# A minibinder for the tRNA methylase TrmL

TrmL is a bacterial enzyme that methylates the ribose at the wobble position of leucine tRNAs. The target here is TrmL from Burkholderiales, and the binder is a helical protein of 83 residues.

Target sequence: MSPRGFAALGLHRPKNRLNVGEIMRAAGCYGVSMVALESERFERSRTDTQDAWKHMPTMIVPDLLAATPFGAEPVAVEFIDTATPLPQFTHPERAYYLLGPEDGSLPADVVRQCRHVVYVPTRYCMNLGAAANVLLYDRMVKQQAIARRFAA

Starting binder: QSVKEELKELMFDMRAFYKKNPGDDKGVLKFHSKLKKILNKVPNKEIAESLERDFLKLLFSAKNKDKNSKKDAEKFLKEIEKI

Backbone model:
Amino acid sequence: MSPRGFAALGLHRPKNRLNVGEIMRAAGCYGVSMVALESERFERSRTDTQDAWKHMPTMIVPDLLAATPFGAEPVAVEFIDTATPLPQFTHPERAYYLLGPEDGSLPADVVRQCRHVVYVPTRYCMNLGAAANVLLYDRMVKQQAIARRFAA
Amino acid sequence: QSVKEELKELMFDMRAFYKKNPGDDKGVLKFHSKLKKILNKVPNKEIAESLERDFLKLLFSAKNKDKNSKKDAEKFLKEIEKI
Repeated sequence: MSPRGFAALGLHRPKNRLNVGEIMRAAGCYGVSMVALESERFERSRTDTQDAWKHMPTMIVPDLLAATPFGAEPVAVEFIDTATPLPQFTHPERAYYLLGPEDGSLPADVVRQCRHVVYVPTRYCMNLGAAANVLLYDRMVKQQAIARRFAA
Repeated sequence: QSVKEELKELMFDMRAFYKKNPGDDKGVLKFHSKLKKILNKVPNKEIAESLERDFLKLLFSAKNKDKNSKKDAEKFLKEIEKI
């Protein structure tokens, strides 16, 4: 069952091409509509490496917030005091999830501009690709629970 | 100029751009930003959201010279008529 609503991802300066590839695969599996990448080095990589990007609308942007989809609510995925733990998080119907790099954080000014802040409550920092998969799975499960309610 | 005419003009401009500049990544943000400004004028939010979805598919297929680009353009034009 396709999820009701809209999901997109924004990746802030991702460093590891394997993680980006994993995230692109997850995006396809969960029906994400768009992935924005904040990285100029990715333009060269796409020219040289080819097929991972074939089926997912992708933006290479200097500023993730400029790529916010129409009517979508930005959701920062960041471990800070104001963040909601994922199990208690209610995903917006149209969500644009922003993920920081493996070895850093989303800029504070980006987080302040997000409508929501969520984190995955784990003992140690989760790999970026794994975090994206957990986030999108949680969205899918919660939306399926809503859909089962209306299909009854 | 009507919202429908603005959207058609944007589509034609974007397709012409990508015939000359295949694969250009900077154009993606430019055309998406122009689209969002026009979509603010569309009264029905659900139609505006569908227009964005269809435009993004078209933008991607035009940028990559995908054989489905013409089909995506036709779908976007049909969605415009729902305004």

The site on the target combines strand residues, including Phe6, Met34, Thr58 to Val61 and Arg94, with a short helix bearing Ala66 and Ala67 and a loop running from Thr68 to Gly71. The binder meets this largely nonpolar surface with its second and third helices.

All structures and outcomes here are computed, not measured, and real binding may differ. Each variant is built from the best design so far, called the reference, which at first is the starting binder.

## Leu39→Tyr + Glu52→Tyr

This variant is predicted to be a far weaker binder than the reference. Binder Glu52 forms a salt bridge with target Arg94 and a hydrogen bond to the backbone of target Phe70. Tyrosine gives up both and rests against target Phe6 and Pro69, while binder position 39 still touches Phe70. The lost polar bonds may contribute, but the two edits cannot be judged separately. Neither is kept.

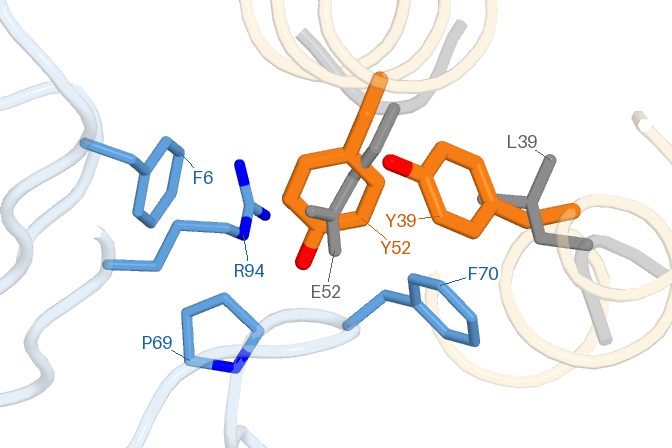
Leu39→Tyr + Glu52→Tyr, with old side chains in gray, new ones in orange, and target Phe6, Pro69, Phe70 and Arg94 in blue. Only one of the repeated predictions is pictured each time, with dashes for its possible hydrogen bonds; the description keeps to bonds found in a majority of the models.

## Leu56→Tyr

The modeled complex suggests that Leu56→Tyr tightens binding. Leucine, on the binder's third helix, only grazes target Met34, Pro57 and Met59. Tyrosine lies against all of them and reaches target Phe6, so its larger ring probably fills nonpolar space that leucine leaves open. This variant becomes the reference.

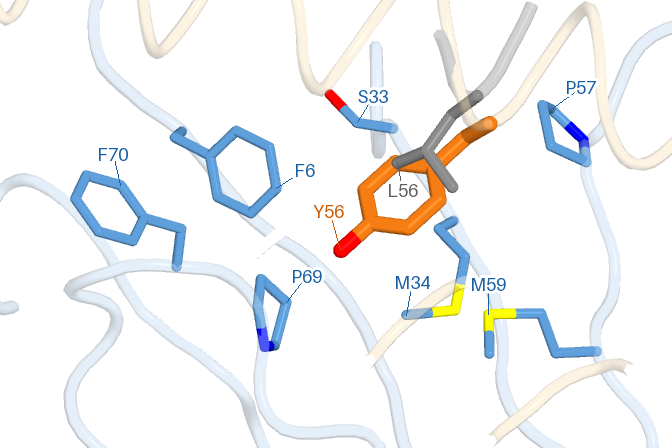
Leu56→Tyr among target Phe6, Met34, Pro57 and Met59.

## His32→Tyr

In the prediction, the His32→Tyr variant seems to bind much less strongly than the reference. On the second helix, tyrosine retains histidine's contacts with target Met59 and Ala67 and adds a hydrogen bond to the backbone of target Phe70. These contacts do not explain the decline, a reminder that an extra hydrogen bond need not improve an interface. His32 stays.

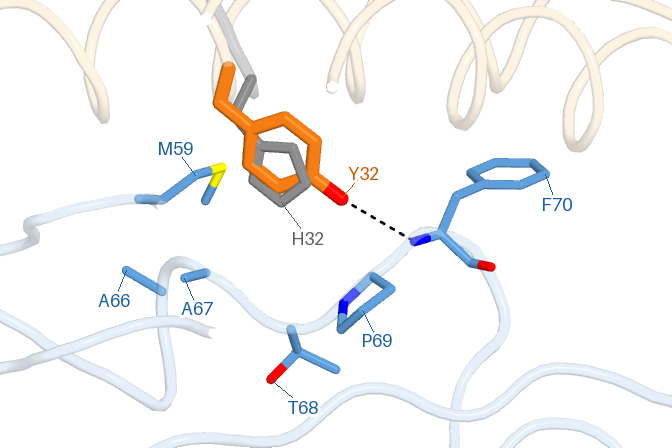
His32→Tyr beside target Met59, Ala67 and Phe70.

## Lys36→Tyr + Asn40→Met

With these edits applied, binding is expected to be greatly reduced. Binder Lys36 reaches from the second helix to hydrogen-bond with the backbone of target Ala66 and Thr68. Tyrosine loses those bonds and leans on target Pro69 and Phe70, while Met40 scarcely reaches the Phe70 that Asn40 touches. The missing bonds are a plausible cause, although either edit could be responsible. Both are dropped.

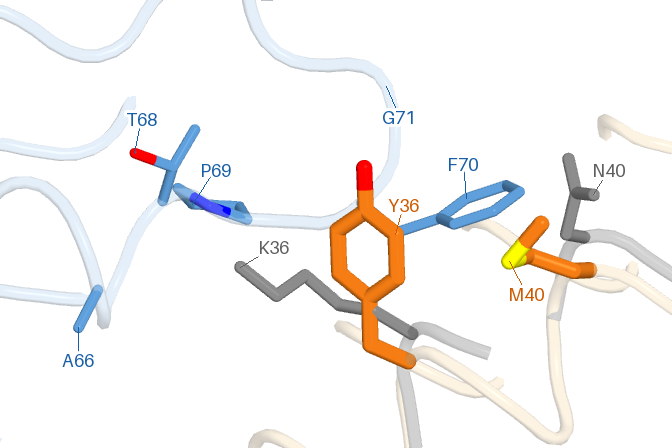
Lys36→Tyr + Asn40→Met near target Ala66, Thr68, Pro69 and Phe70.

## Leu29→Val

The model suggests that Leu29→Val hinders recognition of the target. Leucine, on the second helix, spans target Val61, Pro62, Ala66 and Ala67, whereas valine reaches only Val61. Both side chains are hydrophobic, so the difference probably lies in reach. Leu29 is retained.

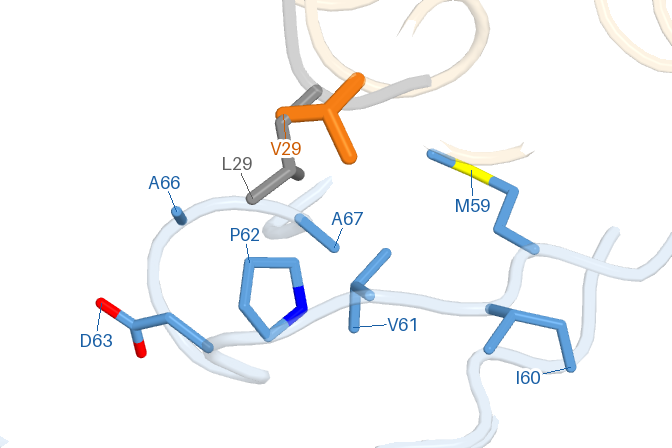
Leu29→Val facing target Val61, Pro62, Ala66 and Ala67.

## Lys45→Ile

In a word, the predicted effect of Lys45→Ile is neutral. Lys45, on the third helix, has no consistent target contact in the reference. Isoleucine meets target Phe70, but other binder residues already surround that ring, and further cover may add little. The reference is unchanged.

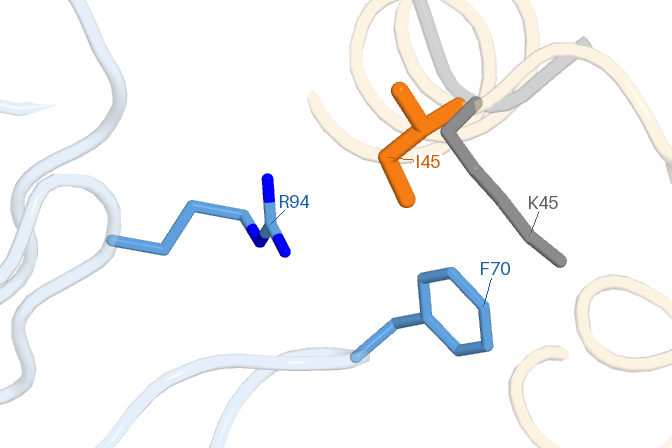
Lys45→Ile with target Phe70 and Arg94.

## Asp25→Thr

Built from the reference, the Asp25→Thr variant is computed to be the weaker binder. Either side chain touches target Ile60 from the second helix, so the contacts offer no clear explanation. The lost negative charge could matter, since target Arg44 lies nearby. Asp25 stays.

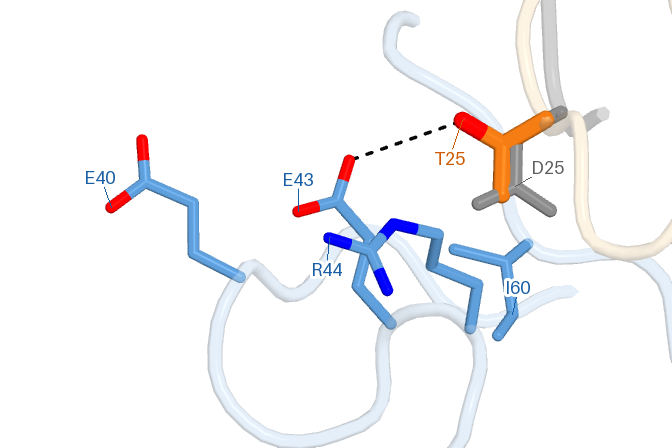
Asp25→Thr near target Glu40, Glu43, Arg44 and Ile60.

## Tyr56→Arg

The modeled complex indicates that Tyr56→Arg loosens binding severely. The binder adopts a different pose, in which arginine forms a salt bridge with target Glu78 and a hydrogen bond to the backbone of target Gly104. A charged group is probably ill suited to the nonpolar patch that tyrosine covers, because burying it means stripping away water without supplying a partner. Tyr56 is retained.

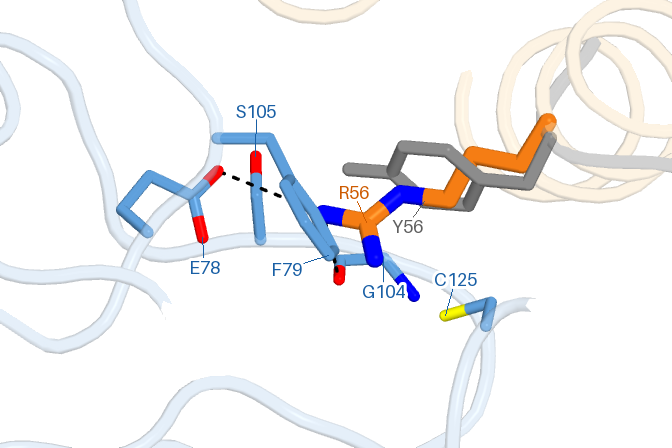
Tyr56→Arg, with the old binder laid onto the new pose, near target Glu78, Phe79 and Gly104.

## Phe60→Met

The Phe60→Met variant appears, by prediction, to bind less strongly than the reference. Binder Phe60, on the third helix, covers target Pro57 and Thr58, while methionine keeps only Pro57. A flat, rigid ring may suit this stretch better than a flexible chain. The edit is discarded.

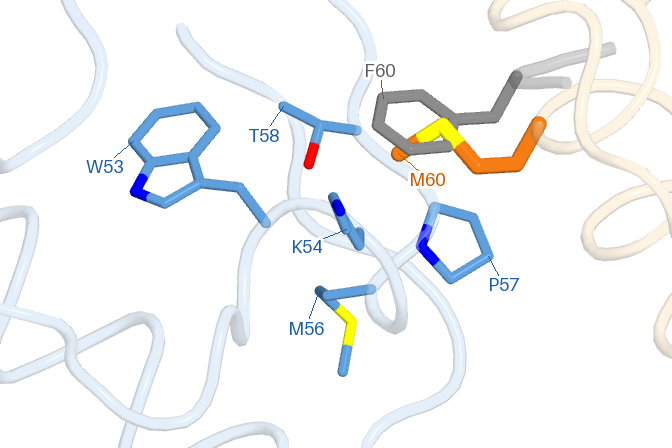
Phe60→Met beside target Lys54, Met56, Pro57 and Thr58.

## Val28→Ala

With Val28→Ala applied, binding is expected to be maintained. Alanine still touches target Met59 from the second helix, which suggests that valine's extra bulk contributes little. The reference keeps Val28.

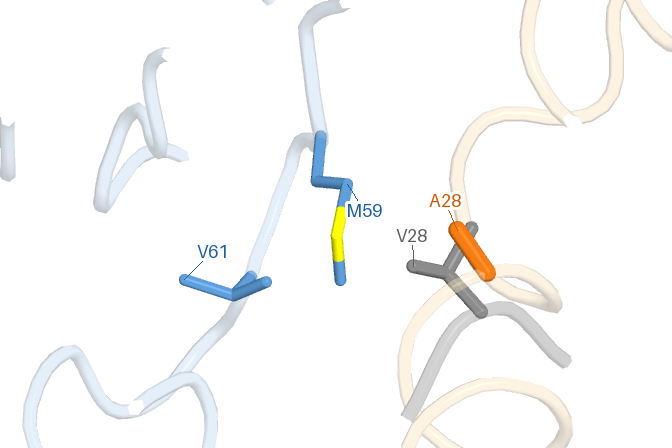
Val28→Ala opposite target Met59 and Val61.

## Glu49→Tyr + Arg53→Glu

The model suggests that this pair enhances recognition of the target. Both edits lie on the third helix. Tyr49 gives up glutamate's salt bridge with target Arg94 and its contact with target Phe6, but stays against Arg94 and gains target Phe70. Glu53 loses arginine's hydrogen bond to the backbone of target Gly5, keeps the Phe6 contact and the hydrogen bond to target Ser33, and now nestles against that serine too.

Better packing may outweigh the lost polar bonds, though neither edit can be credited alone. Both join Tyr56 in the new reference.

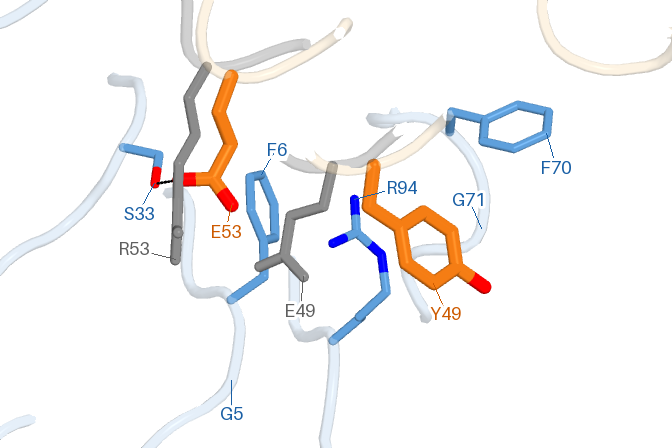
Glu49→Tyr + Arg53→Glu among target Gly5, Phe6, Ser33, Phe70 and Arg94.

## Leu29→Phe + Glu52→Val

The computed verdict on this pair is neutral. Phe29 covers the same target residues as leucine. Val52 still touches target Phe70 but loses the hydrogen bond to its backbone, the contact with target Pro69 and the salt bridge with target Arg94. Elsewhere, binder Asp25 gains a salt bridge with target Arg44. Glutamate's bonds thus seem dispensable in this setting, though gains and losses may be cancelling. Neither edit is adopted.

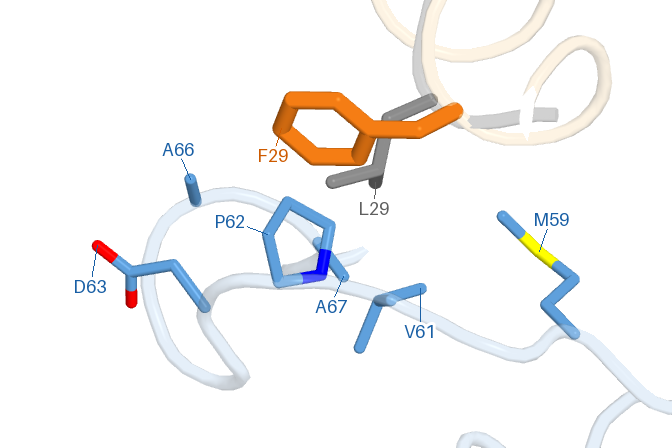
Leu29→Phe against target Val61, Pro62, Ala66 and Ala67.

## Asp25→Met

The Asp25→Met variant is predicted to be a weaker binder than the reference. Contact with target Ile60 persists, so packing again leaves the result unexplained. Methionine and threonine differ in shape but both lack a negative charge, which points tentatively to an electrostatic role for aspartate. Asp25 remains.

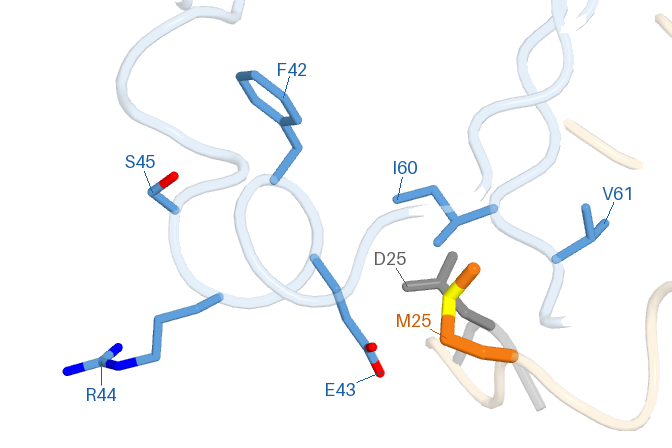
Asp25→Met near target Glu43, Arg44, Ile60 and Val61.

## Lys36→Leu

The modeled complex suggests that Lys36→Leu loosens binding. Leucine preserves the contact with target Phe70 but cannot donate hydrogen bonds to the backbone of target Ala66 and Thr68. Because this edit stands alone, it argues more directly that lysine's amino group matters. Lys36 is kept.

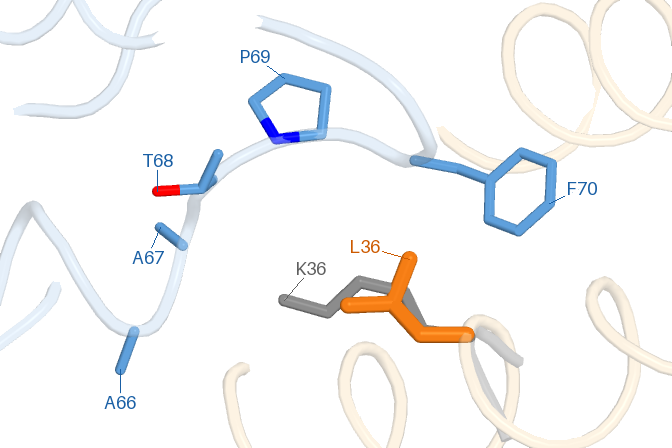
Lys36→Leu beside target Ala66, Thr68 and Phe70.

## Asp25→Asn + Tyr56→Ile

As modeled, this variant seems to bind less strongly than the reference. Asn25 still touches target Ile60 but carries no charge. Ile56 reaches target Met34 and Pro57, yet misses target Phe6, Met59 and Pro69, all of which tyrosine touches in the current reference. Either change could account for the decline, and neither is carried forward.

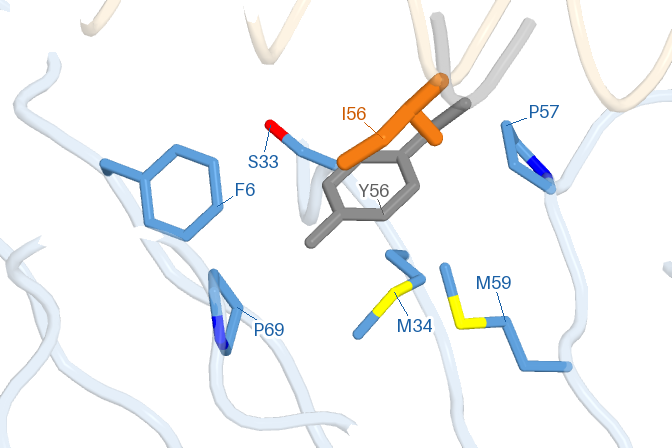
Tyr56→Ile among target Phe6, Met34, Pro57, Met59 and Pro69.

## Tyr56→Leu

With Tyr56→Leu applied, binding is expected to be reduced. Like isoleucine, the original leucine holds only target Met34 and Pro57, and binder Phe60 also loses touch with target Thr58. The reversal suggests that tyrosine's broad coverage remains valuable after the edits at binder positions 49 and 53. Tyr56 stays.

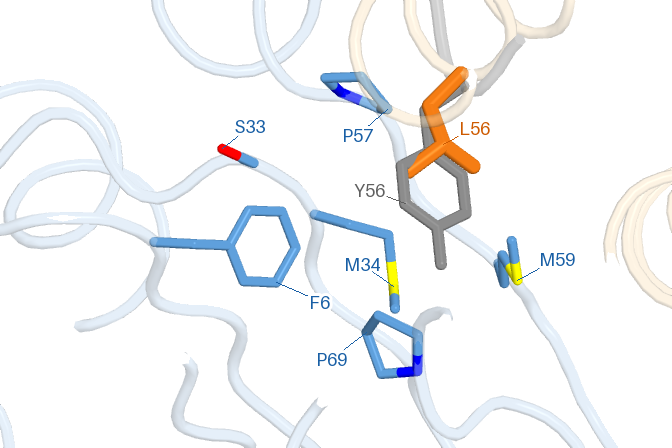
Tyr56→Leu with target Phe6, Met34, Pro57, Met59 and Pro69.

## Lys36→Thr

The model indicates that Lys36→Thr hinders recognition. Threonine makes neither backbone bond to target Ala66 and Thr68 and only brushes target Phe70. Taken with the leucine result, this implies that the position needs both length and a suitably placed hydrogen-bond donor. The reference stands.

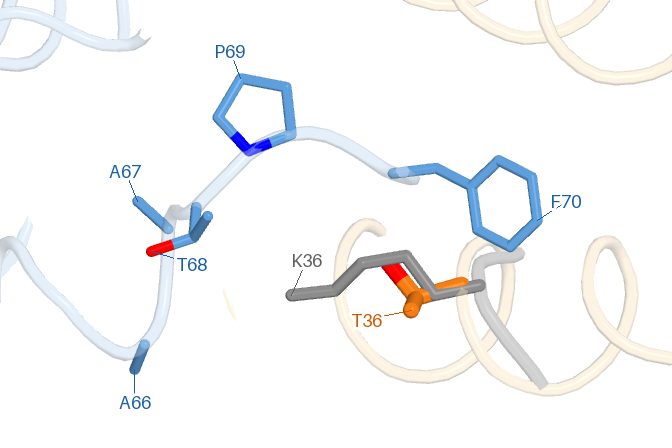
Lys36→Thr facing target Ala66, Thr68 and Phe70.

## Phe60→His

Summed up in a word, the prediction for Phe60→His is neutral. Histidine keeps the contacts with target Pro57 and Thr58, adds target Met56, and hydrogen-bonds to the backbone of target Lys54 and Thr58. The cost of removing water from a polar ring may offset those bonds. Phe60 is retained.

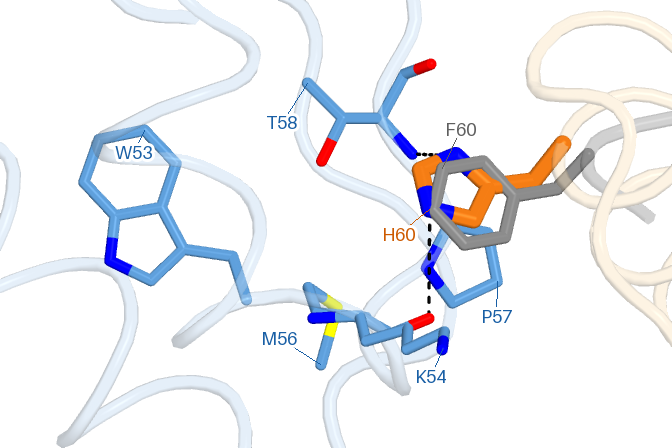
Phe60→His beside target Lys54, Met56, Pro57 and Thr58.

## The final design

The best design carries Glu49→Tyr + Arg53→Glu + Leu56→Tyr. It is predicted to bind far better than the starting binder, and its interface is modeled with confidence.

Final binder: QSVKEELKELMFDMRAFYKKNPGDDKGVLKFHSKLKKILNKVPNKEIAYSLEEDFYKLLFSAKNKDKNSKKDAEKFLKEIEKI

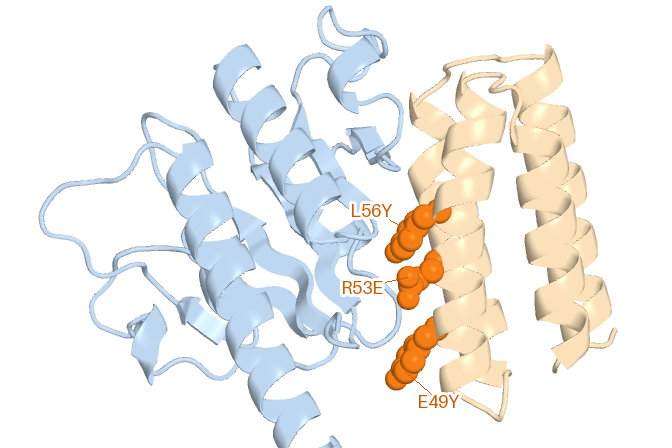
The final complex, with the target in pale blue, the binder in pale orange, and side chains that differ from the start as orange spheres.

## What TrmL wants from a binder

On the binder's third helix, the predictions favor tyrosine at position 56, spread across target Phe6, Met34, Pro57, Met59 and Pro69. Smaller aliphatic side chains cover less of this patch, and arginine is especially to be avoided. Binder position 60 prefers a ring, phenylalanine or histidine, to methionine. Binder Tyr49 and Glu53 are favored as a pair, the former against target Phe70 and Arg94, the latter against target Phe6 and Ser33.

On the second helix, the predictions favor Lys36, whose long side chain reaches the target backbone where leucine and threonine make no bond. Position 29 calls for a hydrophobic residue larger than valine. Asp25 is preferred to uncharged replacements, and His32 to tyrosine, although the contacts do not establish why.

Binder positions 28 and 45 are more forgiving, accepting alanine and isoleucine respectively. Glu52 is a reasonable residue to keep, but its role is unresolved because it changes only alongside other edits. Overall, the predictions favor covering the target's nonpolar patches while preserving lysine's bonds to its backbone, and extra contacts alone do not guarantee a gain.